Changing a Nanobody's Contact Surface on an Actinomycetota Hemoglobin

The target is a hemoglobin from Actinomycetota, a member of the heme-binding protein family; the sequence shown may be one domain of it. The binder is a nanobody of 121 residues, and both chains are numbered sequentially as shown.

Target sequence: MSDPTIYEFIGGGDTLRGLAEAHYRRCTTDPVLRQVFGTEPRPEHAVHLADWLGEVFGGPATYTEKHGGHEALLLHHAGKHITEDQRAAFVRAFAEAADEVGVPGDEHLRARLTSYLEWGTAIAKDVSQATPADISSTDPVPKWGWDEKDSPA
Starting binder sequence: QVQLQESGGGLVQAGGSLRLSCAASRSLHELYKVNWYRQPPGMQRELVATILLNIFSRYADSVKGRFTISRDRARNTVYLQMNSLKPEDTGVYYCNARTARVGTPDDDQYWGQGTQVTVSS

Backbone model:
Amino acid sequence: MSDPTIYEFIGGGDTLRGLAEAHYRRCTTDPVLRQVFGTEPRPEHAVHLADWLGEVFGGPATYTEKHGGHEALLLHHAGKHITEDQRAAFVRAFAEAADEVGVPGDEHLRARLTSYLEWGTAIAKDVSQATPADISSTDPVPKWGWDEKDSPA
Amino acid sequence: QVQLQESGGGLVQAGGSLRLSCAASRSLHELYKVNWYRQPPGMQRELVATILLNIFSRYADSVKGRFTISRDRARNTVYLQMNSLKPEDTGVYYCNARTARVGTPDDDQYWGQGTQVTVSS
């Protein structure tokens, strides 16, 4: 009998959808974050984020199958010139969204979510300083489990 | 805790080549970014090259086309291949690696002890 993935433990796709929606609402209202997200409605944003996080945390490979995989995510960030203040605000907004939608308060779960967000946004910030021509990836969507060494190949 | 050990420095004539190695005590996939810095005599430390995972590399203008950074995940080692060396490339070369860790406002950084590169005319 195997332990649940983070995806299963957190409540699967429905929980991640609600979390992504609450997070996106913060991204479009926070003065620092709206500089990156703009004013145009993007109704698919929360769906894409939820699908990405689901795949990262052991759920279905939806982002790979429907949204262009790891390279597509990286290319989306190219040229945005994300600042450290914007990166940090994104991470804080995610934690606030998690509290709002009732993501379990389990200390280990919350540490793993924060650890991924810090890691992933650091990469996104660095990629955002590059042009699309400089970016290439054949890597799969990163996989994060309960421990740092639980990343499947 | 990540420990970094540089090697491969030495004395070389102008126009020559050296390959520096930076061996990590833990798996490189835990390190999202690895940098090479150098400190020329009497000058401040300066960034030479950066590699971000398997995504891209960047170089200081002064070394573009001559230096190549690469990583070997199987050996947990990052390399700096230095070709067409000039006396101006003389300095102590440092490996620097970064992680993003939960609960710290600063990125965690780890530094090696450095390796001397001397390019004679």

Every structure and every effect described here was calculated from modelled interfaces; none was measured in an experiment.

In its starting pose, the nanobody lays its three variable loops (CDRs) across a mostly helical face of the target. In CDR1, binder Lys33 forms a salt bridge with target Asp126, while Glu30 sits near Glu148, a residue of like charge. In CDR2, Leu53 rests on Trp119 and Ile123, Ile55 on Leu74, and Phe56 on Asp126 and Val127; Leu52 also touches Asp126, and the side chain of Arg58 hydrogen-bonds to the backbone of Gln129. In CDR3, Val102 meets Ser115. Each variant below is compared with the parent, the best design so far.

1. What happens to binding if we go with A100P? It is predicted to improve, and Pro100 joins the parent. This CDR3 residue only grazes target Trp119 and Ala122 as alanine. As proline it sits firmly against both, and against Glu118 too. The likely reason is size: proline offers more nonpolar surface to this patch.

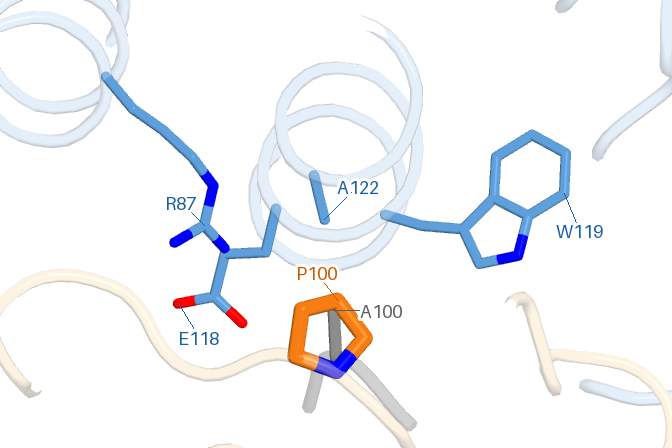
Close-up of A100P, with the old side chain gray, the new one orange, and target residues Arg87, Glu118, Trp119 and Ala122 blue. Each close-up shows one of several predicted models, with close polar atoms joined by dashes; the text follows the consensus of the predictions, so the two can differ.

2. Is binding better after K33R + G103S, or not? Not; it is predicted to be far worse, and the parent stays. Lys33 in CDR1 pairs with target Asp126, while Gly103 in CDR3 has no steady contact. The model of the variant settles on no reliable pose, so its contacts can't be read. Arginine keeps the positive charge, so its larger size may be the problem, but the pair can't be separated.

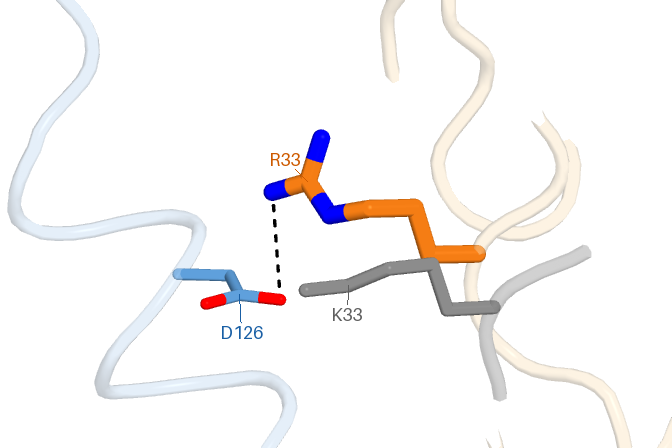
Close-up of K33R, with target residue Asp126.

3. Should I expect H29Y + P100D to leave binding to the target intact, or change it? Change it, for the worse, by prediction; the parent stays. In CDR1, His29 grazes Lys149 and Ser151, and Tyr29 instead rests on Ala153. In CDR3, Asp100 loses proline's contacts with Glu118, Trp119 and Ala122. The whole pose shifts: Ile55 gains a backbone hydrogen bond with Ser136, but Leu52 leaves Asp126 and Phe56 trades Val127 for Ala130. A charged side chain probably suits the patch at Trp119 poorly, though the replacements came together.

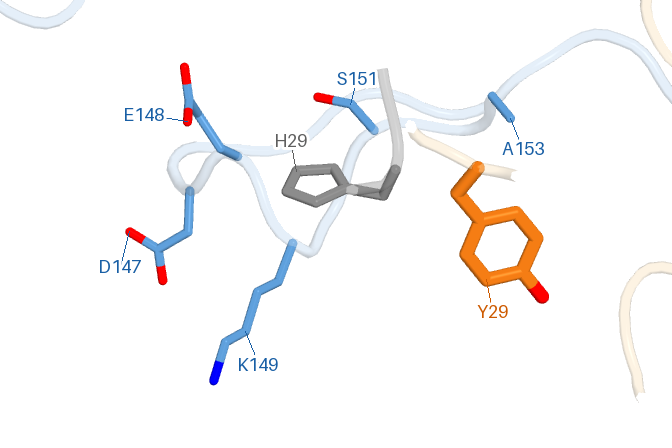
Close-up of H29Y, with target residues Asp147, Glu148, Lys149, Ser151 and Ala153.

4. What happens to affinity for the target when I55D + R101E is introduced into the binder? Affinity is predicted to fall sharply, and the parent stays. Ile55 in CDR2 lies on target Leu74 and Val127; Arg101 in CDR3 passes near Glu84 and Arg87. The variant has no dependable modelled pose. One plausible reason is the added negative charge, which replaces a nonpolar contact at 55 and a positive charge near Glu84 at 101.

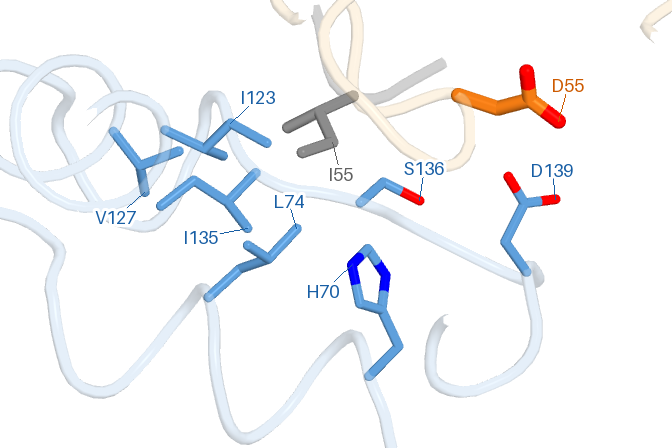
Close-up of I55D, with target residues His70, Leu74, Ile123, Val127, Ile135, Ser136 and Asp139.

5. Would the L31G + L53Y variant be preferred over the parent for engaging the target? No, the parent is predicted to bind far better, and it stays. Leu31 in CDR1 has no steady target contact, but Leu53 in CDR2 sits on Trp119 and Ile123. Again the model finds no trustworthy pose. Tyrosine is bulkier than leucine and may crowd this spot, though L31G could also contribute.

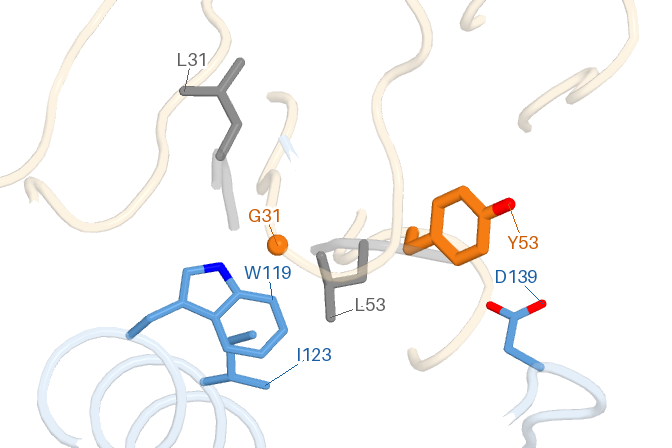
Close-up of L53Y and L31G, with target residues Trp119, Ile123 and Asp139.

6. What happens to binding if we go with L53D + F56R? It is predicted to get much weaker, and the parent stays. Both residues are in CDR2: Leu53 against target Trp119 and Ile123, Phe56 against Val127. With both replaced, the modelled pose is no longer reliable. Charged side chains probably fit poorly where the parent makes nonpolar contacts, but the model doesn't show which one does more harm.

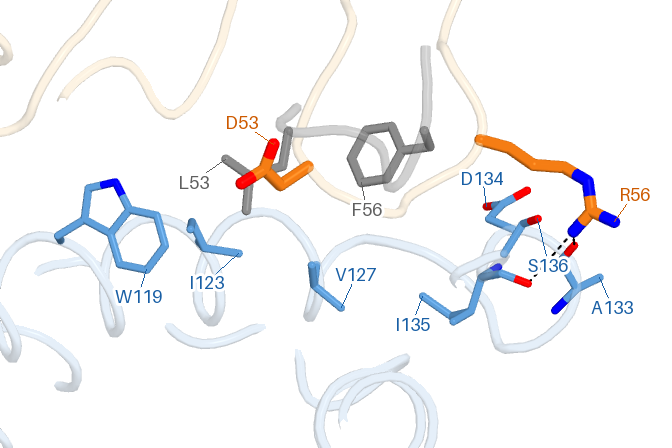
Close-up of F56R and L53D, with target residues Trp119, Ile123, Val127, Ala133, Asp134, Ile135 and Ser136.

7. Is binding better after E30D + R101F, or not? Not; it is predicted to be worse, and the parent stays. In CDR1, Asp30 no longer sits near Glu148. In CDR3, Phe101 leaves the neighborhood of Glu84 and Arg87 and lands on Ser115 and Trp119. Elsewhere, Ile55 gains His70 and a backbone hydrogen bond with Ser136, but Tyr32 loses Ala122, and Leu52 loses Ile123 and Asp126. The new aromatic contact probably doesn't repay those losses.

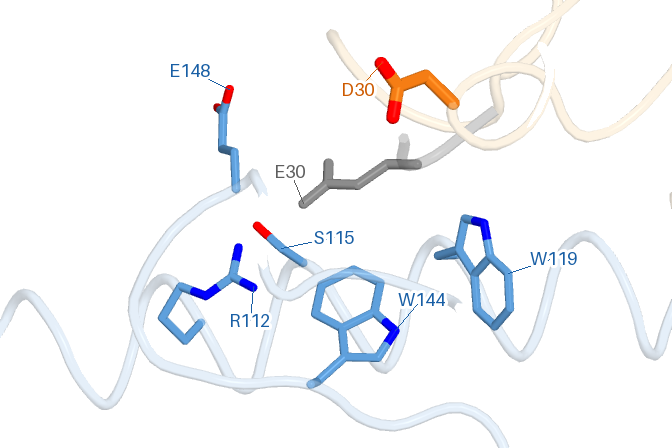
Close-up of E30D, with target residues Arg112, Ser115, Trp119, Trp144 and Glu148.

8. Should I expect N54I + R101Q to leave binding to the target intact, or change it? Change it, much for the worse, by prediction; the parent stays. Asn54 in CDR2 lightly touches target Ser136 and Asp139, and Arg101 in CDR3 is near Glu84 and Arg87. The variant yields no dependable pose. Both replacements give up polarity or charge beside polar target residues, which may be why, but neither is tested alone.

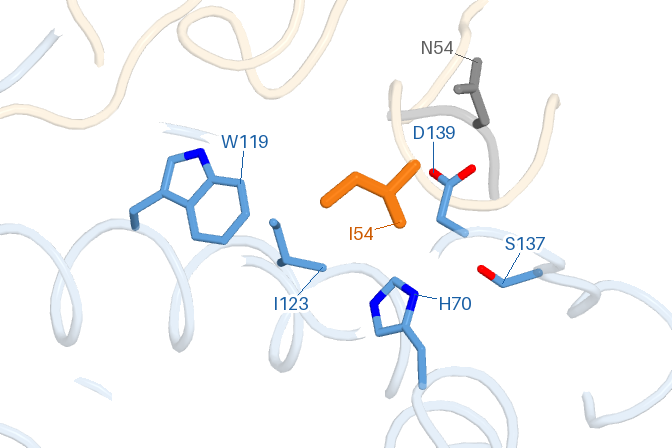
Close-up of N54I, with target residues His70, Trp119, Ile123, Ser137 and Asp139.

9. What happens to affinity for the target when L31Y + R58I is introduced into the binder? Affinity is predicted to rise, and both replacements join the parent. Position 31 in CDR1 has no steady target contact before or after. At the end of CDR2, Arg58 grazes Gln129 and Ala130, while Ile58 touches nothing steadily. Leu52 even loses Ile123. The contacts don't explain this gain.

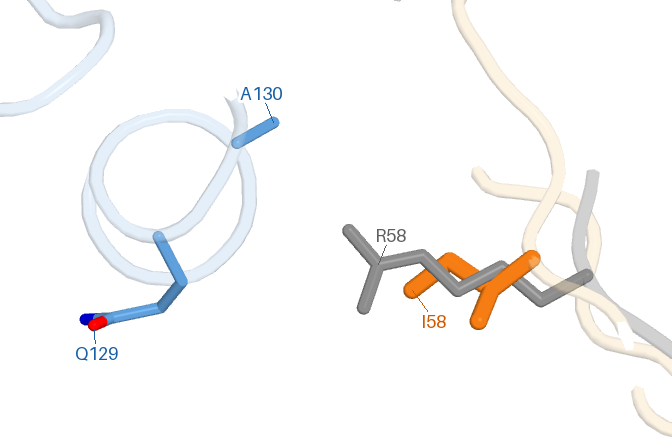
Close-up of R58I, with target residues Gln129 and Ala130.

10. Would the S27L + I55H variant be preferred over the parent for engaging the target? No, the parent is predicted to bind far better, and it stays. Ser27, at the start of CDR1, grazes Ala153, and Leu27 makes no steady contact. In CDR2, Ile55 gives up Leu74, and His55 turns to Asp139, hydrogen-bonding through both backbone and side chain. The pose shifts, and Pro105 loses Glu84. Polar histidine is probably a poor substitute for a nonpolar side chain here, even with new hydrogen bonds.

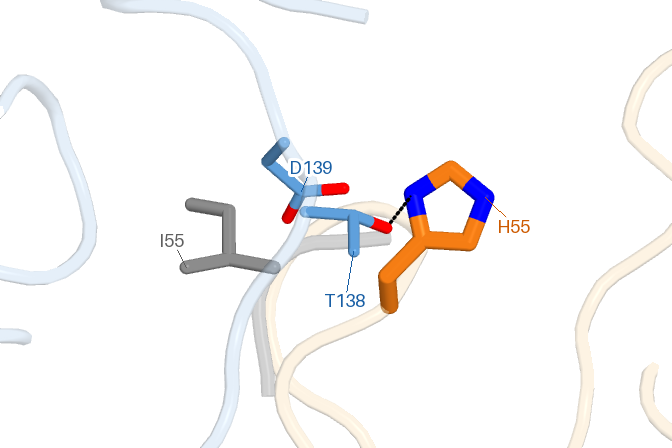
Close-up of I55H, with the old binder laid onto the new pose and target residues Thr138 and Asp139.

11. What happens to binding if we go with H29Y + R98D? It is predicted to get weaker, and the parent stays. His29 in CDR1 rests on target Pro152 and Ala153; Tyr29 keeps only Pro152. Position 98, at the base of CDR3, has no steady contact either way. Val102 gains Glu118 while Pro105 loses Glu84. These small shifts don't clearly account for the result, and the pair leaves the role of each replacement open.

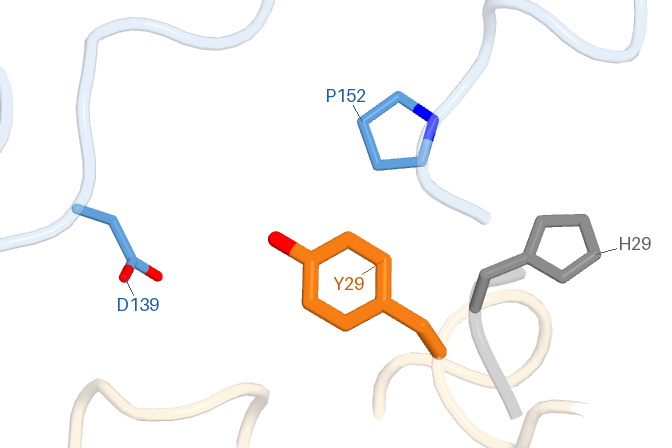
Close-up of H29Y, with the old binder laid onto the new pose and target residues Asp139 and Pro152.

12. Is binding better after H29Y + F56M, or not? Better, yes, by prediction, and both replacements join the parent. Tyr29 now hydrogen-bonds to Trp119 through its backbone and to Asp139 through its side chain, and touches Ser151 in place of Pro152 and Ala153. In CDR2, Met56 keeps phenylalanine's contacts with Asp126 and Val127 and adds Ala130; Leu52 gains Ile123. Methionine stays nonpolar, which probably helps it keep that site, but the gain belongs to the pair.

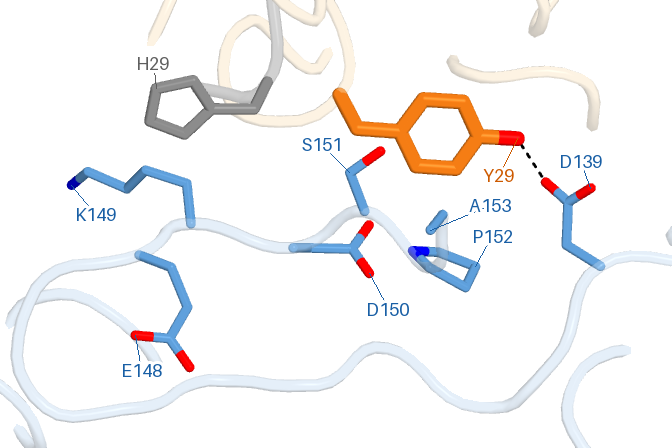
Close-up of H29Y, with target residues Asp139, Glu148, Lys149, Asp150, Ser151, Pro152 and Ala153.

13. Should I expect Y32Q + P105R to leave binding to the target intact, or change it? Change it, for the worse, by prediction; the parent stays. Tyr32 in CDR1 lies on Trp119, Ala122 and Ile123. Gln32 drops Ala122, though its side chain hydrogen-bonds to the backbone of Trp119. In CDR3, Arg105 adds salt bridges with Glu84 and Asp85. Meanwhile Met56 loses Ala130, Pro100 loses Glu118 and Val102 loses Thr114. The new polar contacts probably don't make up for the lost packing.

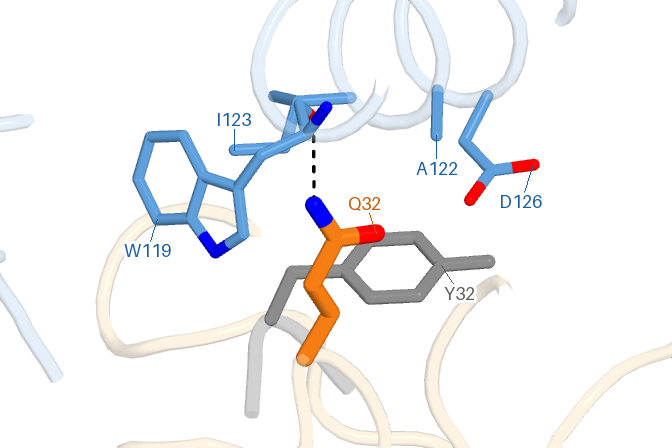
Close-up of Y32Q, with target residues Trp119, Ala122, Ile123 and Asp126.

14. What happens to affinity for the target when I55L + T104Q is introduced into the binder? Affinity is predicted to fall, and the parent stays. In CDR2, Ile55 touches Leu74 and shares a backbone hydrogen bond with Ser136. Leu55 touches His70, Leu74 and Ser137 but loses that bond, which may be the cost. In CDR3, position 104 only skims the target before and after, and Tyr29 gains Pro142.

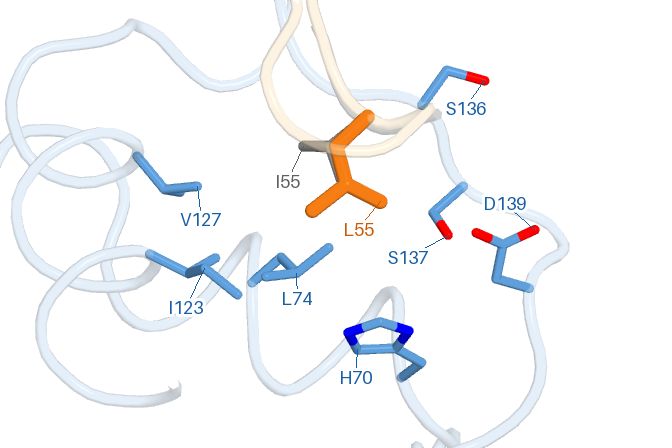
Close-up of I55L, with target residues His70, Leu74, Ile123, Val127, Ser136, Ser137 and Asp139.

15. Would the L53T + T99R variant be preferred over the parent for engaging the target? Yes, it is predicted to bind better, and both replacements are kept. In CDR2, Thr53 holds Ile123 but lets go of Trp119. In CDR3, Thr99 has no steady contact, whereas Arg99 forms a salt bridge with Glu148. Glu30 now pairs with Arg112 and touches Trp144, and Asn54 hydrogen-bonds to Asp139. Tyr32 loses Trp119, Val102 loses Thr114 and Pro105 loses Glu84. Opposite charges at Arg99 and Glu148 probably help, though the pair shares the credit.

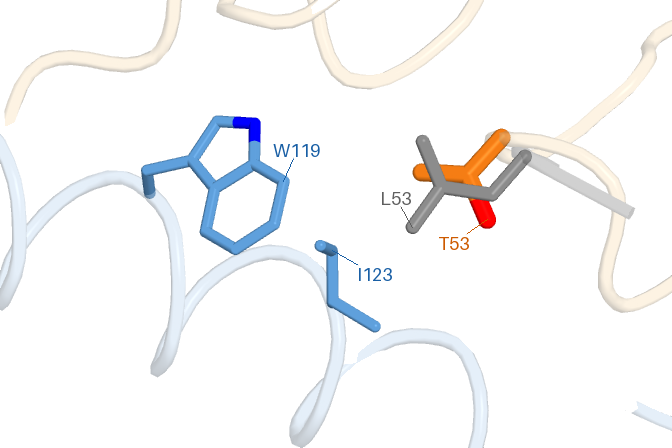
Close-up of L53T, with target residues Trp119 and Ile123.

This last variant is the best design overall, predicted to bind far better than the start. It carries H29Y + L31Y + L53T + F56M + R58I + T99R + A100P.

Final binder sequence: QVQLQESGGGLVQAGGSLRLSCAASRSLYEYYKVNWYRQPPGMQRELVATILTNIMSIYADSVKGRFTISRDRARNTVYLQMNSLKPEDTGVYYCNARRPRVGTPDDDQYWGQGTQVTVSS

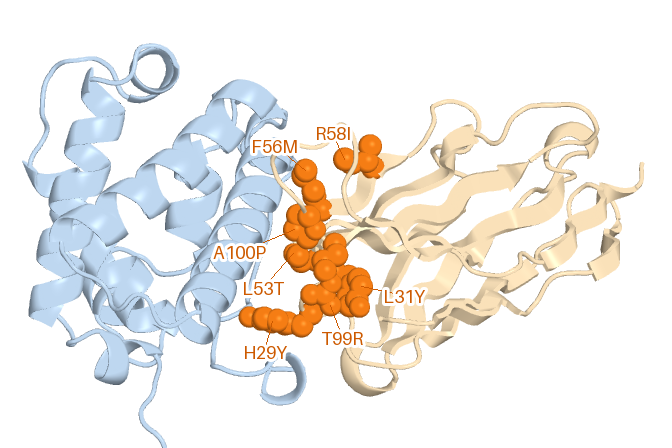
The whole final complex, with the target pale blue, the binder pale orange, and the side chains that differ from the start shown as orange spheres.

What does this target want from a binder? The predictions favor nonpolar packing ringed by well-placed charges. Around target Trp119 and Ala122, they favor proline at binder position 100, the one replacement tested alone, and Tyr32 fits the neighboring surface. At 55, isoleucine is the side chain to keep: aspartate, histidine and leucine all come out worse, each alongside another replacement. At 56, nonpolar methionine does well in its pair and arginine poorly in its own. At 53, threonine appears in a better variant, while tyrosine and aspartate appear in far worse ones, so avoid bulk or negative charge there.

For charge, keep Lys33 facing Asp126, and place arginine at 99 to meet Glu148. Keep Arg101 near Glu84 as well, since glutamate, phenylalanine and glutamine all appear in worse variants. Asn54 suits the polar edge by Asp139. Tyr29 can reach that edge too, but its variants go both ways, so its value seems to depend on its partners. The benefit of the replacements at 31 and 58 remains unexplained, so treat it as a lead to test, not a rule.